# Side-chain changes in a minibinder against talin-1

The binder covers a mostly helical surface of talin-1, a protein that links integrins to actin. Leucine, alanine and methionine side chains form a nonpolar patch there, bordered by lysines and polar groups. All structures and binding outcomes described here come from computation, and none has been measured.

Target sequence: GIDPFTQRDVDNALRAVGDASKRLLSDLLPPSTGTFQEAQSRLNEAAAGLNQAATELVQASRGTPQDLARASGRFGQDFSTFLEAGVEMAGQAPSQEDRAQVVSNLKGISMSSSKLLLAAKALSTDPASPNLKSQLAAAARAVTDSINQLITMCTQQA

Starting binder sequence: DKIYAPLPGVLLREGGKKRYKEIYVVYDKKTQNIYAELVDEYGNPTVITDEEFDEIMSKAEPYN

In silico complex, binder last:
């Protein structure tokens, strides 16, 4: 049935994206203490997790509002993990230019992720909308494309 | 009529000063479109394209 609290998980996920993304605007990015290869491995793992969460969110858009809420919450959690790994990877960049490119890509992924979650929020109040389902799927593709672009860029930095 | 999701803002150098602007993602129920807005320090929004967003992010400076 319809639960007025189903918006809470989506709203928490949106807040997590915004809060995690705030770190991208700080001079206080954590110092990198491992190796480039360790950071790259963590980023690849977190990226796979977030890509899967985006896929599950698209699947959930065809289910119940509760399905959508749960998938949105998982996406928000995986986004926070992914952003942490991305910040670590930025700290391992070989140059300031490469670091700026990593951070810029992370900001783009944050935008695409927020669009995805906003589509999920809108759909939860209008579950039959084929337009919102289409926009949600498009936003998910934008997220996964941007993540894969970041992974490729970091591989080329190696 | 509209649903907003804030993103963290950006610092953009204008006239030698860092200015804080916020970015929101917006769903407009009437048009059923999702888009982004850049909101200046006075609260005035400007709709931005994905290309404009990319340009803004390339120019954004770290906080401090």
């Amino acid at each position: 049935g319809i639960d007025p609290f189903t918006q809470r998980d989506v709203d928490n996920a949106l807040r997590a994206v915004g809060d995690a993304s705030k770190r991208l605007l700080s001079d206080l990015l954590p110092p990198s203490t491992g190796t480039f290869q360790e950071a790259q491995s963590r980023l690849n793992e977190a990226a796979a997790g977030l890509n899967q969460a985006a896929t599950e969110l698209v699947q959930a858009s065809r289910g119940t509002p509760q399905d959508l809420a749960r998938a949105s919450g998982r996406f928000g959690q995986d986004f926070s993990t992914f952003l942490e790994a991305g910040v670590e990877m930025a700290g391992q960049a070989p140059s300031q230019e490469d670091r700026a490119q990593v951070v810029s890509n992370l900001k783009g992924i944050s935008m695409s992720s927020s669009k995805l979650l906003l589509a999920a929020k809108a759909l939860s109040t209008d579950p039959a909308s084929p337009n919102l389902k289409s926009q949600l799927a498009a936003a998910a593709r934008a997220v996964t494309d941007s993540i894969n672009q970041l992974i490729t860029m970091c591989t080329q930095q190696a | 009529d509209k649903i907003y999701a804030p993103l963290p803002g950006v610092l953009l150098r204008e006239g030698g000063k860092k200015r804080y602007k916020e970015i929101y993602v917006v769903y407009d129920k009437k048009t059923q479109n999702i888009y982004a807005e850049l909101v200046d320090e006075y609260g005035n929004p400007t709709v931005i394209t994905d290309e404009e967003f990319d340009e803004i992010m390339s120019k954004a400076e770290p906080y401090n």

The 64-residue binder meets this surface with three strands, a helix and a terminal loop. Each variant is built on and compared with the template, the best design so far. Changed residues always belong to the binder.

## Val10Leu, Asn33Ser, Ala36Lys and Met57Phe

Val10 and Asn33 graze target Leu25 and Gln135, respectively, while Ala36 packs against target Met111 and Met57 against target Lys107. Together the changes are predicted to destabilize the complex greatly. No reliable pose emerges. A lysine charge beside the methionine may be costly, but its effect is not isolated.

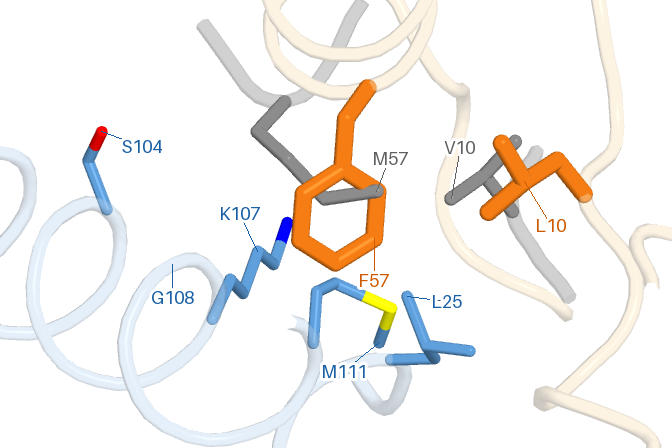
Met57Phe and Val10Leu with target Leu25, Lys107 and Met111; old side chains are gray, new ones orange and target residues blue. Each close-up shows one of several predicted models, with close polar atoms joined by dashes; the description keeps to bonds found in a majority of the models.

## Phe53Leu and Tyr63Leu

Helix residue Phe53 lies against target Lys107, Gly108 and Met111. In the loop, Tyr63 packs on target Leu25 and shares a backbone hydrogen bond with it. The pair is predicted to weaken binding. Leu53 retains only Met111 and Leu63 loses the hydrogen bond, suggesting that leucine covers too little surface at one or both sites.

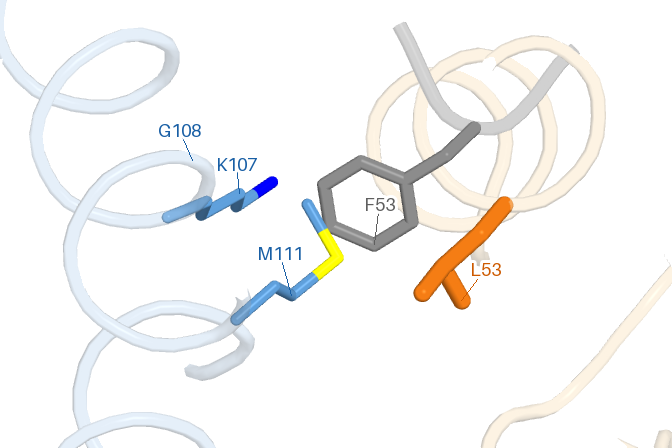
Phe53Leu with target Lys107, Gly108 and Met111.

## Val10Thr

Val10, on the first strand, makes only glancing contact with target Leu25. Predicted binding is essentially unchanged with threonine. The new side chain is similar in shape and just as peripheral, so its hydroxyl probably costs little.

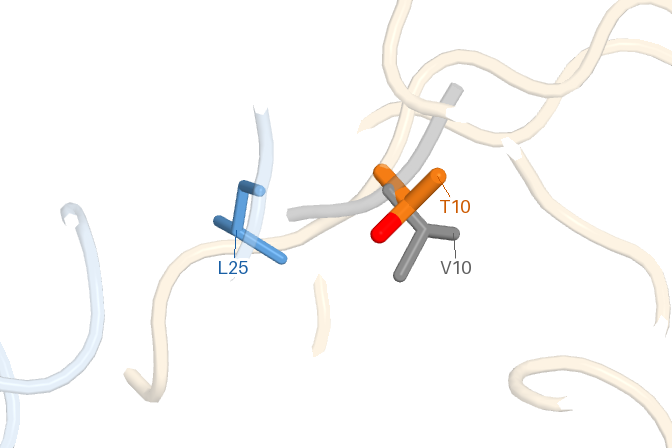
Val10Thr with target Leu25.

## Asn33Asp and Ala36Tyr

On the third strand, Asn33 brushes target Gln135 and Ala36 rests on target Met111. This variant is predicted to destabilize the complex. Asp33 has no lasting contact, while Tyr36 packs on target Lys115 and hydrogen-bonds to the Met111 backbone. Binder Leu7 loses its packing and Ile34 its backbone bond to Gln135, so the ring may be displacing its neighbors.

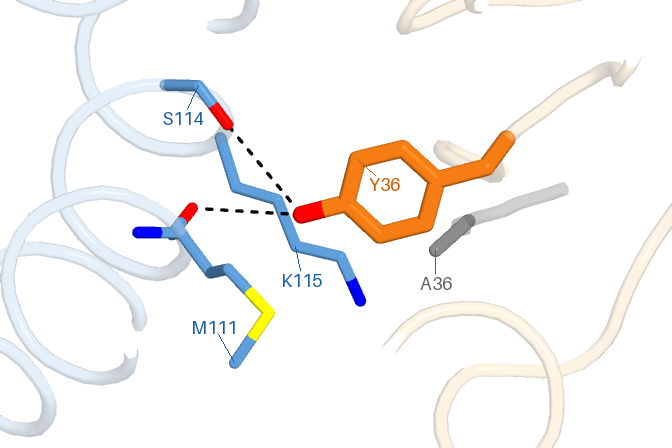
Ala36Tyr with target Met111, Ser114 and Lys115.

## Gly9Ile and Tyr27Trp

Gly9 skims target Leu25, and second-strand Tyr27 packs against target Leu118, Ala122 and Leu132. The changes leave predicted stability about the same. Trp27 keeps these partners and Ile9 stays marginal, suggesting that the nonpolar site accepts either aromatic ring.

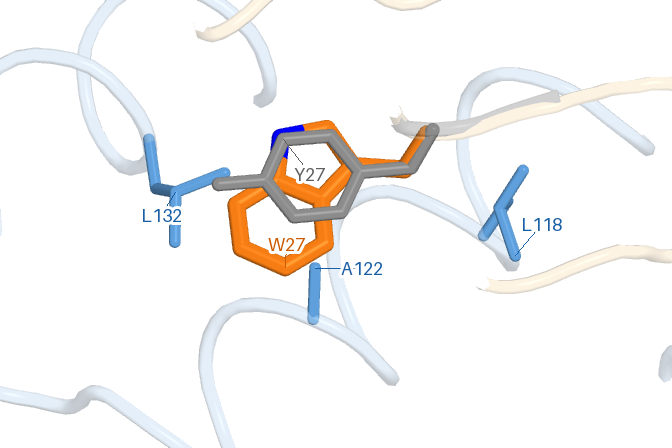
Tyr27Trp with target Leu118, Ala122 and Leu132.

## Val10Lys and Tyr63Asp

Both original residues meet target Leu25, Val10 faintly and Tyr63 through packing and a backbone bond. Replacing them is predicted to weaken binding. Lys10 remains peripheral, whereas Asp63 disengages. Losing the tyrosine is a plausible cause, as in the Leu63 variant, although neither variant changes it alone.

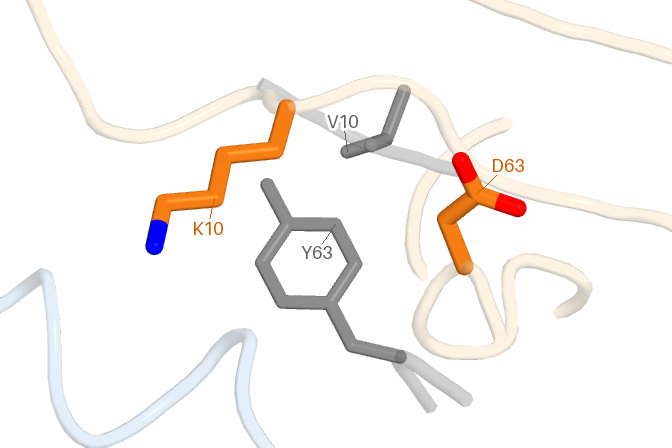
Tyr63Asp and Val10Lys, with the old binder overlaid on the new pose and no target residue close enough to draw.

## Gly9Leu

Gly9 has only a fleeting contact with target Leu25. Leucine makes no appreciable difference to predicted binding. It too only skims Leu25, so the added nonpolar surface apparently finds little to cover.

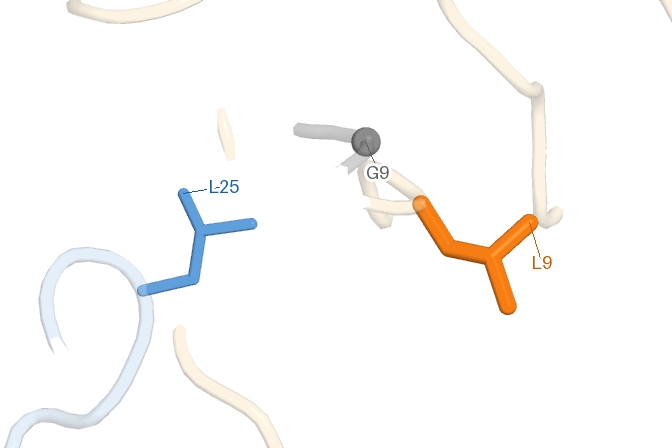
Gly9Leu with target Leu25.

## Ala36Tyr

The methyl group of Ala36 sits against target Met111. On its own, tyrosine is predicted to destabilize the complex severely. Its packing shifts to target Lys115, and binder Phe53 loses target Lys107. A rigid ring seems to fit poorly here, making it the likely liability in the earlier pairing with Asn33Asp.

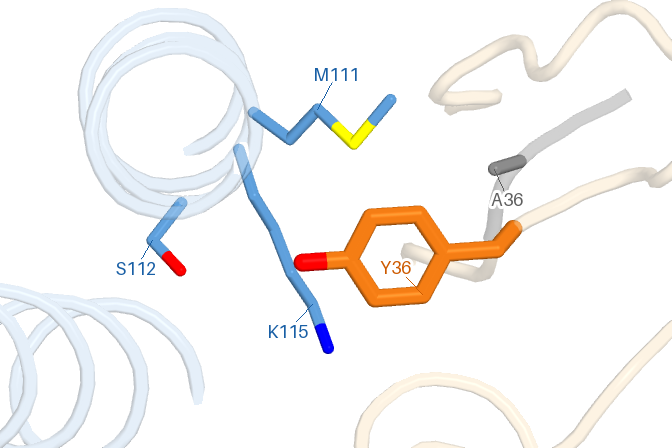
Ala36Tyr with target Met111, Ser112 and Lys115.

## Pro6Asn

First-strand Pro6 lies at the edge of contact with target Gly18. Predicted stability holds about level with asparagine. Asn6 is equally remote, which may explain why the proline ring is dispensable.

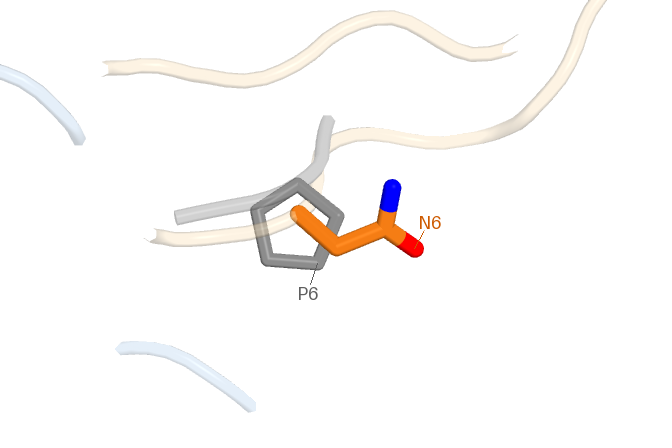
Pro6Asn, with no target residue near enough to be shown.

## Phe53Gln

The Phe53 ring spans target Lys107, Gly108 and Met111. Glutamine is predicted to weaken binding. It keeps Met111 and hydrogen-bonds to target Lys115, but gives up Lys107 and Gly108, as leucine does. The polar bond apparently cannot replace broad aromatic packing.

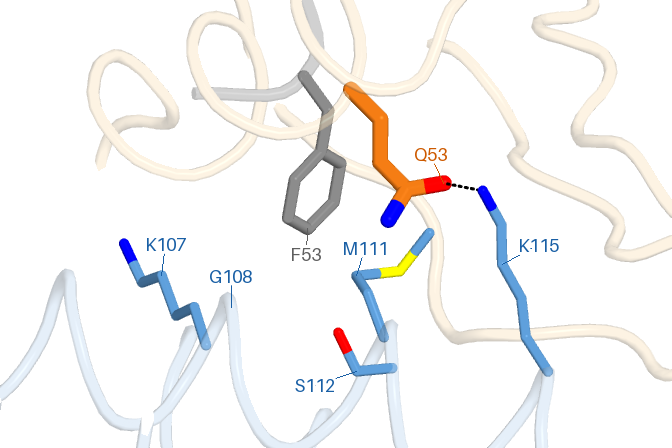
Phe53Gln with target Lys107, Gly108, Met111 and Lys115.

## Val25Phe, Ile34Leu, Asp50Glu and Tyr63Trp

Binder Val25 packs on target Met111, Lys115 and Leu118. Ile34 contacts target Lys115, Ala119 and Gln135, Asp50 forms a salt bridge with Lys115, and Tyr63 holds target Leu25. The combination is predicted to weaken binding sharply, and no dependable pose is found. Crowding around Lys115 is possible, but no single change can be blamed.

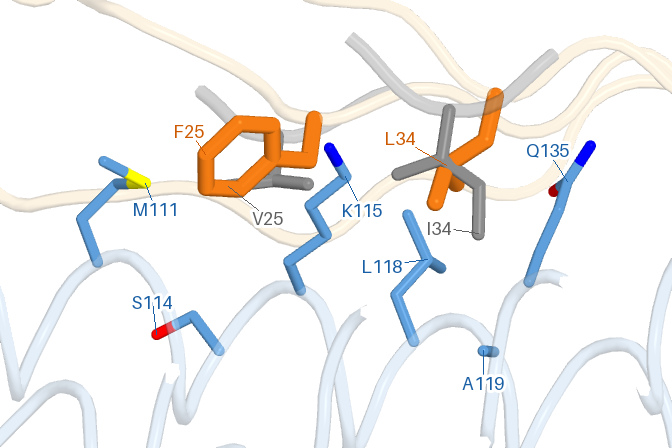
Ile34Leu and Val25Phe with target Met111, Lys115, Leu118 and Ala119.

## Val10Arg and Gln32Ser

Val10 grazes target Leu25. Third-strand Gln32 makes backbone hydrogen bonds to target Asn131 and Gln135, and its side chain also bonds to Asn131. These changes are predicted to destabilize the complex greatly. Ser32 keeps the backbone bonds but loses the side-chain bond, and Arg10 stays peripheral. Serine's shorter reach may matter, though the contacts hardly explain so large an effect.

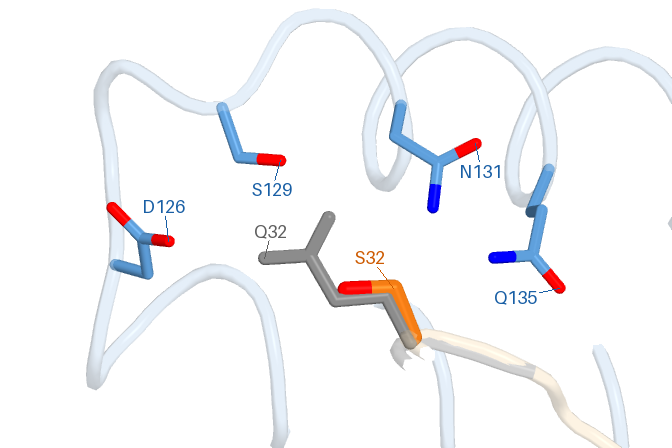
Gln32Ser with target Asp126, Ser129, Asn131 and Gln135.

## Gly9Glu

Gly9 sits at the fringe of the interface, near target Leu25. Glutamate is predicted to strengthen binding, and this variant becomes the template. Glu9 gains no steady partner, so contacts do not explain the result. Since leucine has no such effect, long-range attraction to the target's lysines is one possibility.

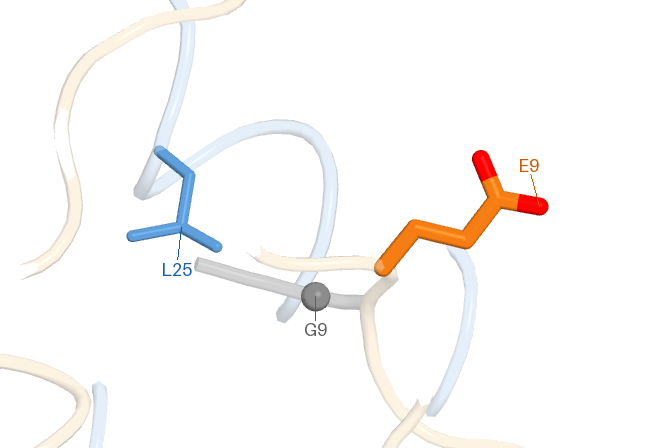
Gly9Glu with target Leu25.

## Pro8Phe and Ala36Leu

In the starting design, Pro8 packs against target Ser21, Lys22 and Leu25, and Ala36 against target Met111. Changing both is predicted to stabilize the complex, and both are carried forward. Phe8 keeps Ser21 and Leu25 and exchanges Lys22 for target Lys107. Leu36 adds target Lys115 while retaining the Met111 packing that tyrosine loses. Fuller nonpolar coverage probably helps, though the credit cannot be divided.

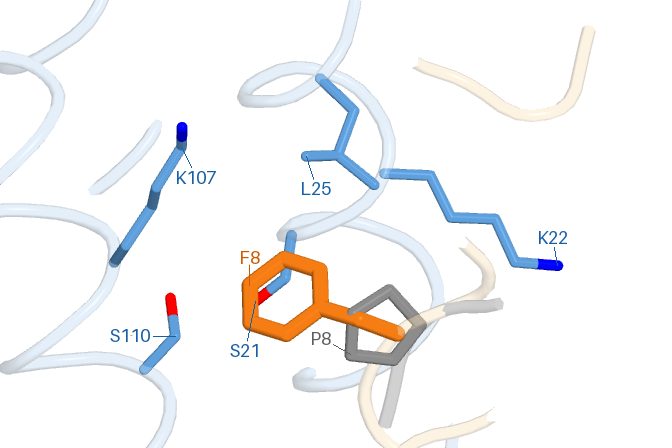
Pro8Phe with target Ser21, Lys22, Leu25 and Lys107.

## Asp54Gln

Asp54, on the helix, has no persistent target contact. Glutamine leaves predicted binding much as it is and is not retained. It just reaches target Ser104 and Gly108, probably too loosely to contribute.

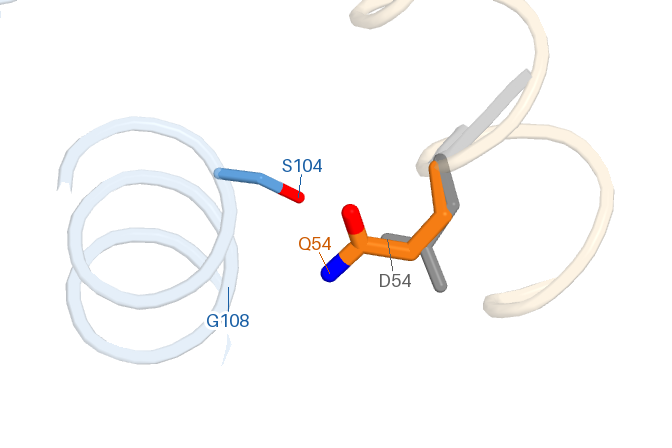
Asp54Gln with target Ser104 and Gly108.

## Leu7His, Tyr27Leu, Ile34Trp and Leu36Phe

Leu7 packs on target Ser110 and Met111, and Tyr27 on target Leu118, Ala122 and Leu132. Ile34 lies against target Lys115, Leu118 and Ala119, and Leu36 against Met111 and Lys115. A large destabilization of the complex is predicted, with no trustworthy pose. Rings at 34 and 36 may overfill the interface, but the polar His7 or smaller Leu27 could also be responsible.

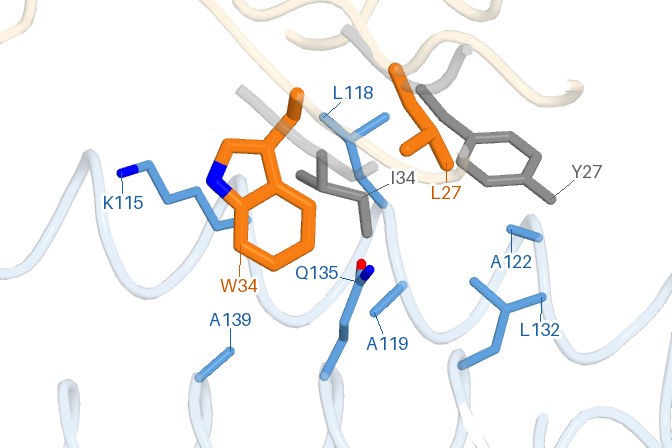
Ile34Trp and Tyr27Leu with target Lys115, Leu118, Ala119, Ala122 and Leu132.

## Phe53Tyr and Asp54Gln

In the template, Phe53 packs on target Lys107 and Met111, while Asp54 has no steady partner. Predicted stability shows no clear shift. Tyr53 preserves the packing and hydrogen-bonds to the Lys107 backbone, and Gln54 bonds to target Ser104. Keeping a ring seems sufficient, and the new bonds may only repay the cost of shedding water.

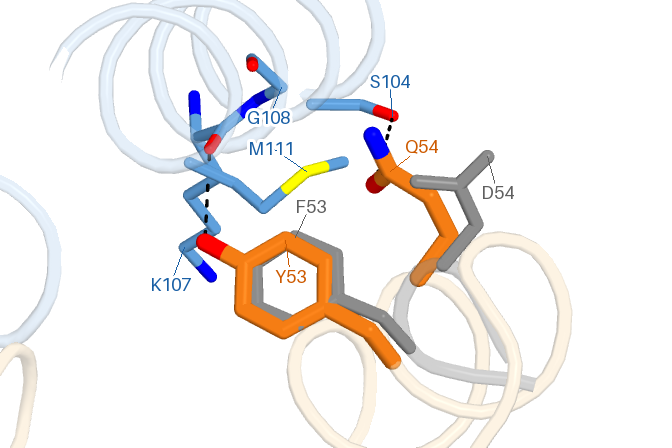
Phe53Tyr and Asp54Gln with target Ser104, Lys107, Gly108 and Met111.

## Ala5Val, Val10Phe, Asn33Glu and Asp54Gln

Ala5 packs on target Leu14, and Val10 now packs on target Leu25. Asn33 brushes target Gln135, and Asp54 is unengaged. The set is predicted to strengthen binding and becomes the template. Val5 adds target Leu118, Phe10 keeps Leu25, Glu33 stays marginal and Gln54 bonds to target Ser104. Because Gln54 is neutral alone, extra nonpolar packing or the charge of Glu33 seems the likelier source, though neither is isolated.

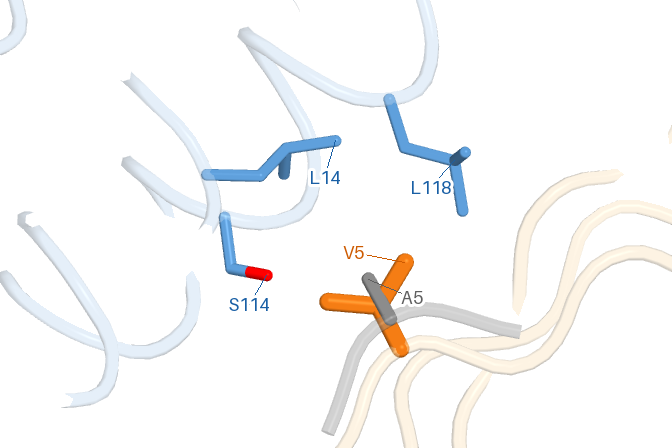
Ala5Val with target Leu14, Ser114 and Leu118.

## Lys2Tyr and Leu11Tyr

Neither Lys2 nor Leu11, both on the first strand, makes lasting contact with the target. Predicted binding is about the same with the tyrosines, and the template is kept. Neither ring engages talin, which probably accounts for the lack of effect.

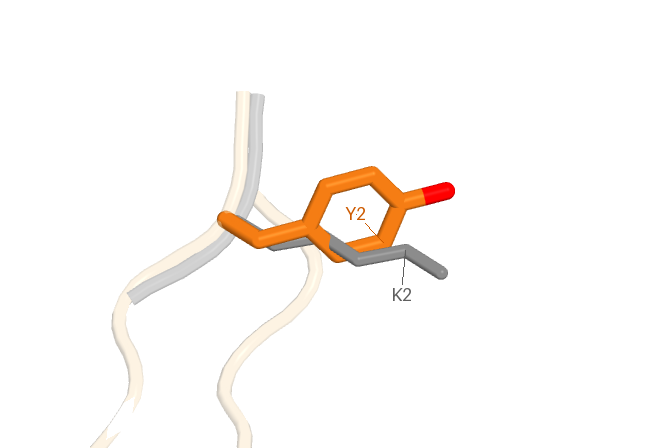
Lys2Tyr, with no target residue within drawing range.

## Resulting design

The best design carries Ala5Val, Pro8Phe, Gly9Glu, Val10Phe, Asn33Glu, Ala36Leu and Asp54Gln. It is predicted to bind far more strongly than the starting design, with a confidently modelled interface.

Final binder sequence: DKIYVPLFEFLLREGGKKRYKEIYVVYDKKTQEIYLELVDEYGNPTVITDEEFQEIMSKAEPYN

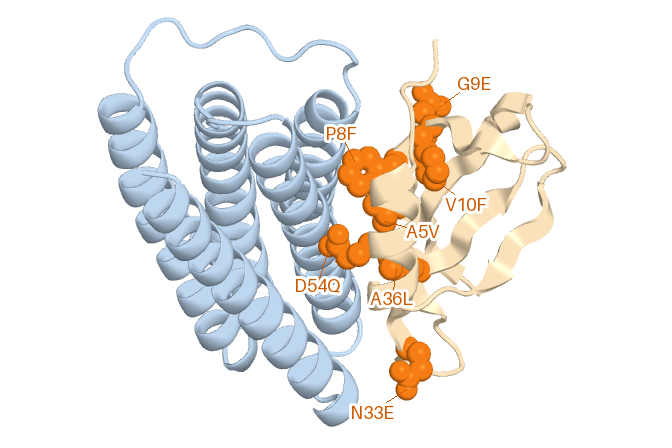
The final complex, with the target pale blue, the binder pale orange and side chains that differ from the start as orange spheres.

## What the target asks of a binder

The predictions favor aliphatic side chains at binder positions 3, 5, 7, 25, 34 and 36, covering target Leu14, Met111, Leu118 and the hydrocarbon stem of Lys115. Aromatic rings suit the flanks: Phe8 and Phe10 near target Leu25, tyrosine or tryptophan at 27 against target Leu118, Ala122 and Leu132, and phenylalanine or tyrosine at 53 over target Lys107 and Met111.

The best model also keeps the Asp50 salt bridge to target Lys115 and backbone bonds from positions 32 and 34 to the target's Asn131 and Gln135 region. Glutamate is favored at 9, for reasons the contacts leave open, while positions 2, 6 and 11 appear tolerant.

The predictions argue against tyrosine at 36 and glutamine at 53. On evidence from combined changes only, they also discourage leucine at 53, bulky rings at 25 or 34, and shortening Gln32 or Tyr63, although Tyr63 makes no steady contact in the final model. An added hydrogen bond generally appears to be a poor trade for lost nonpolar packing on this surface.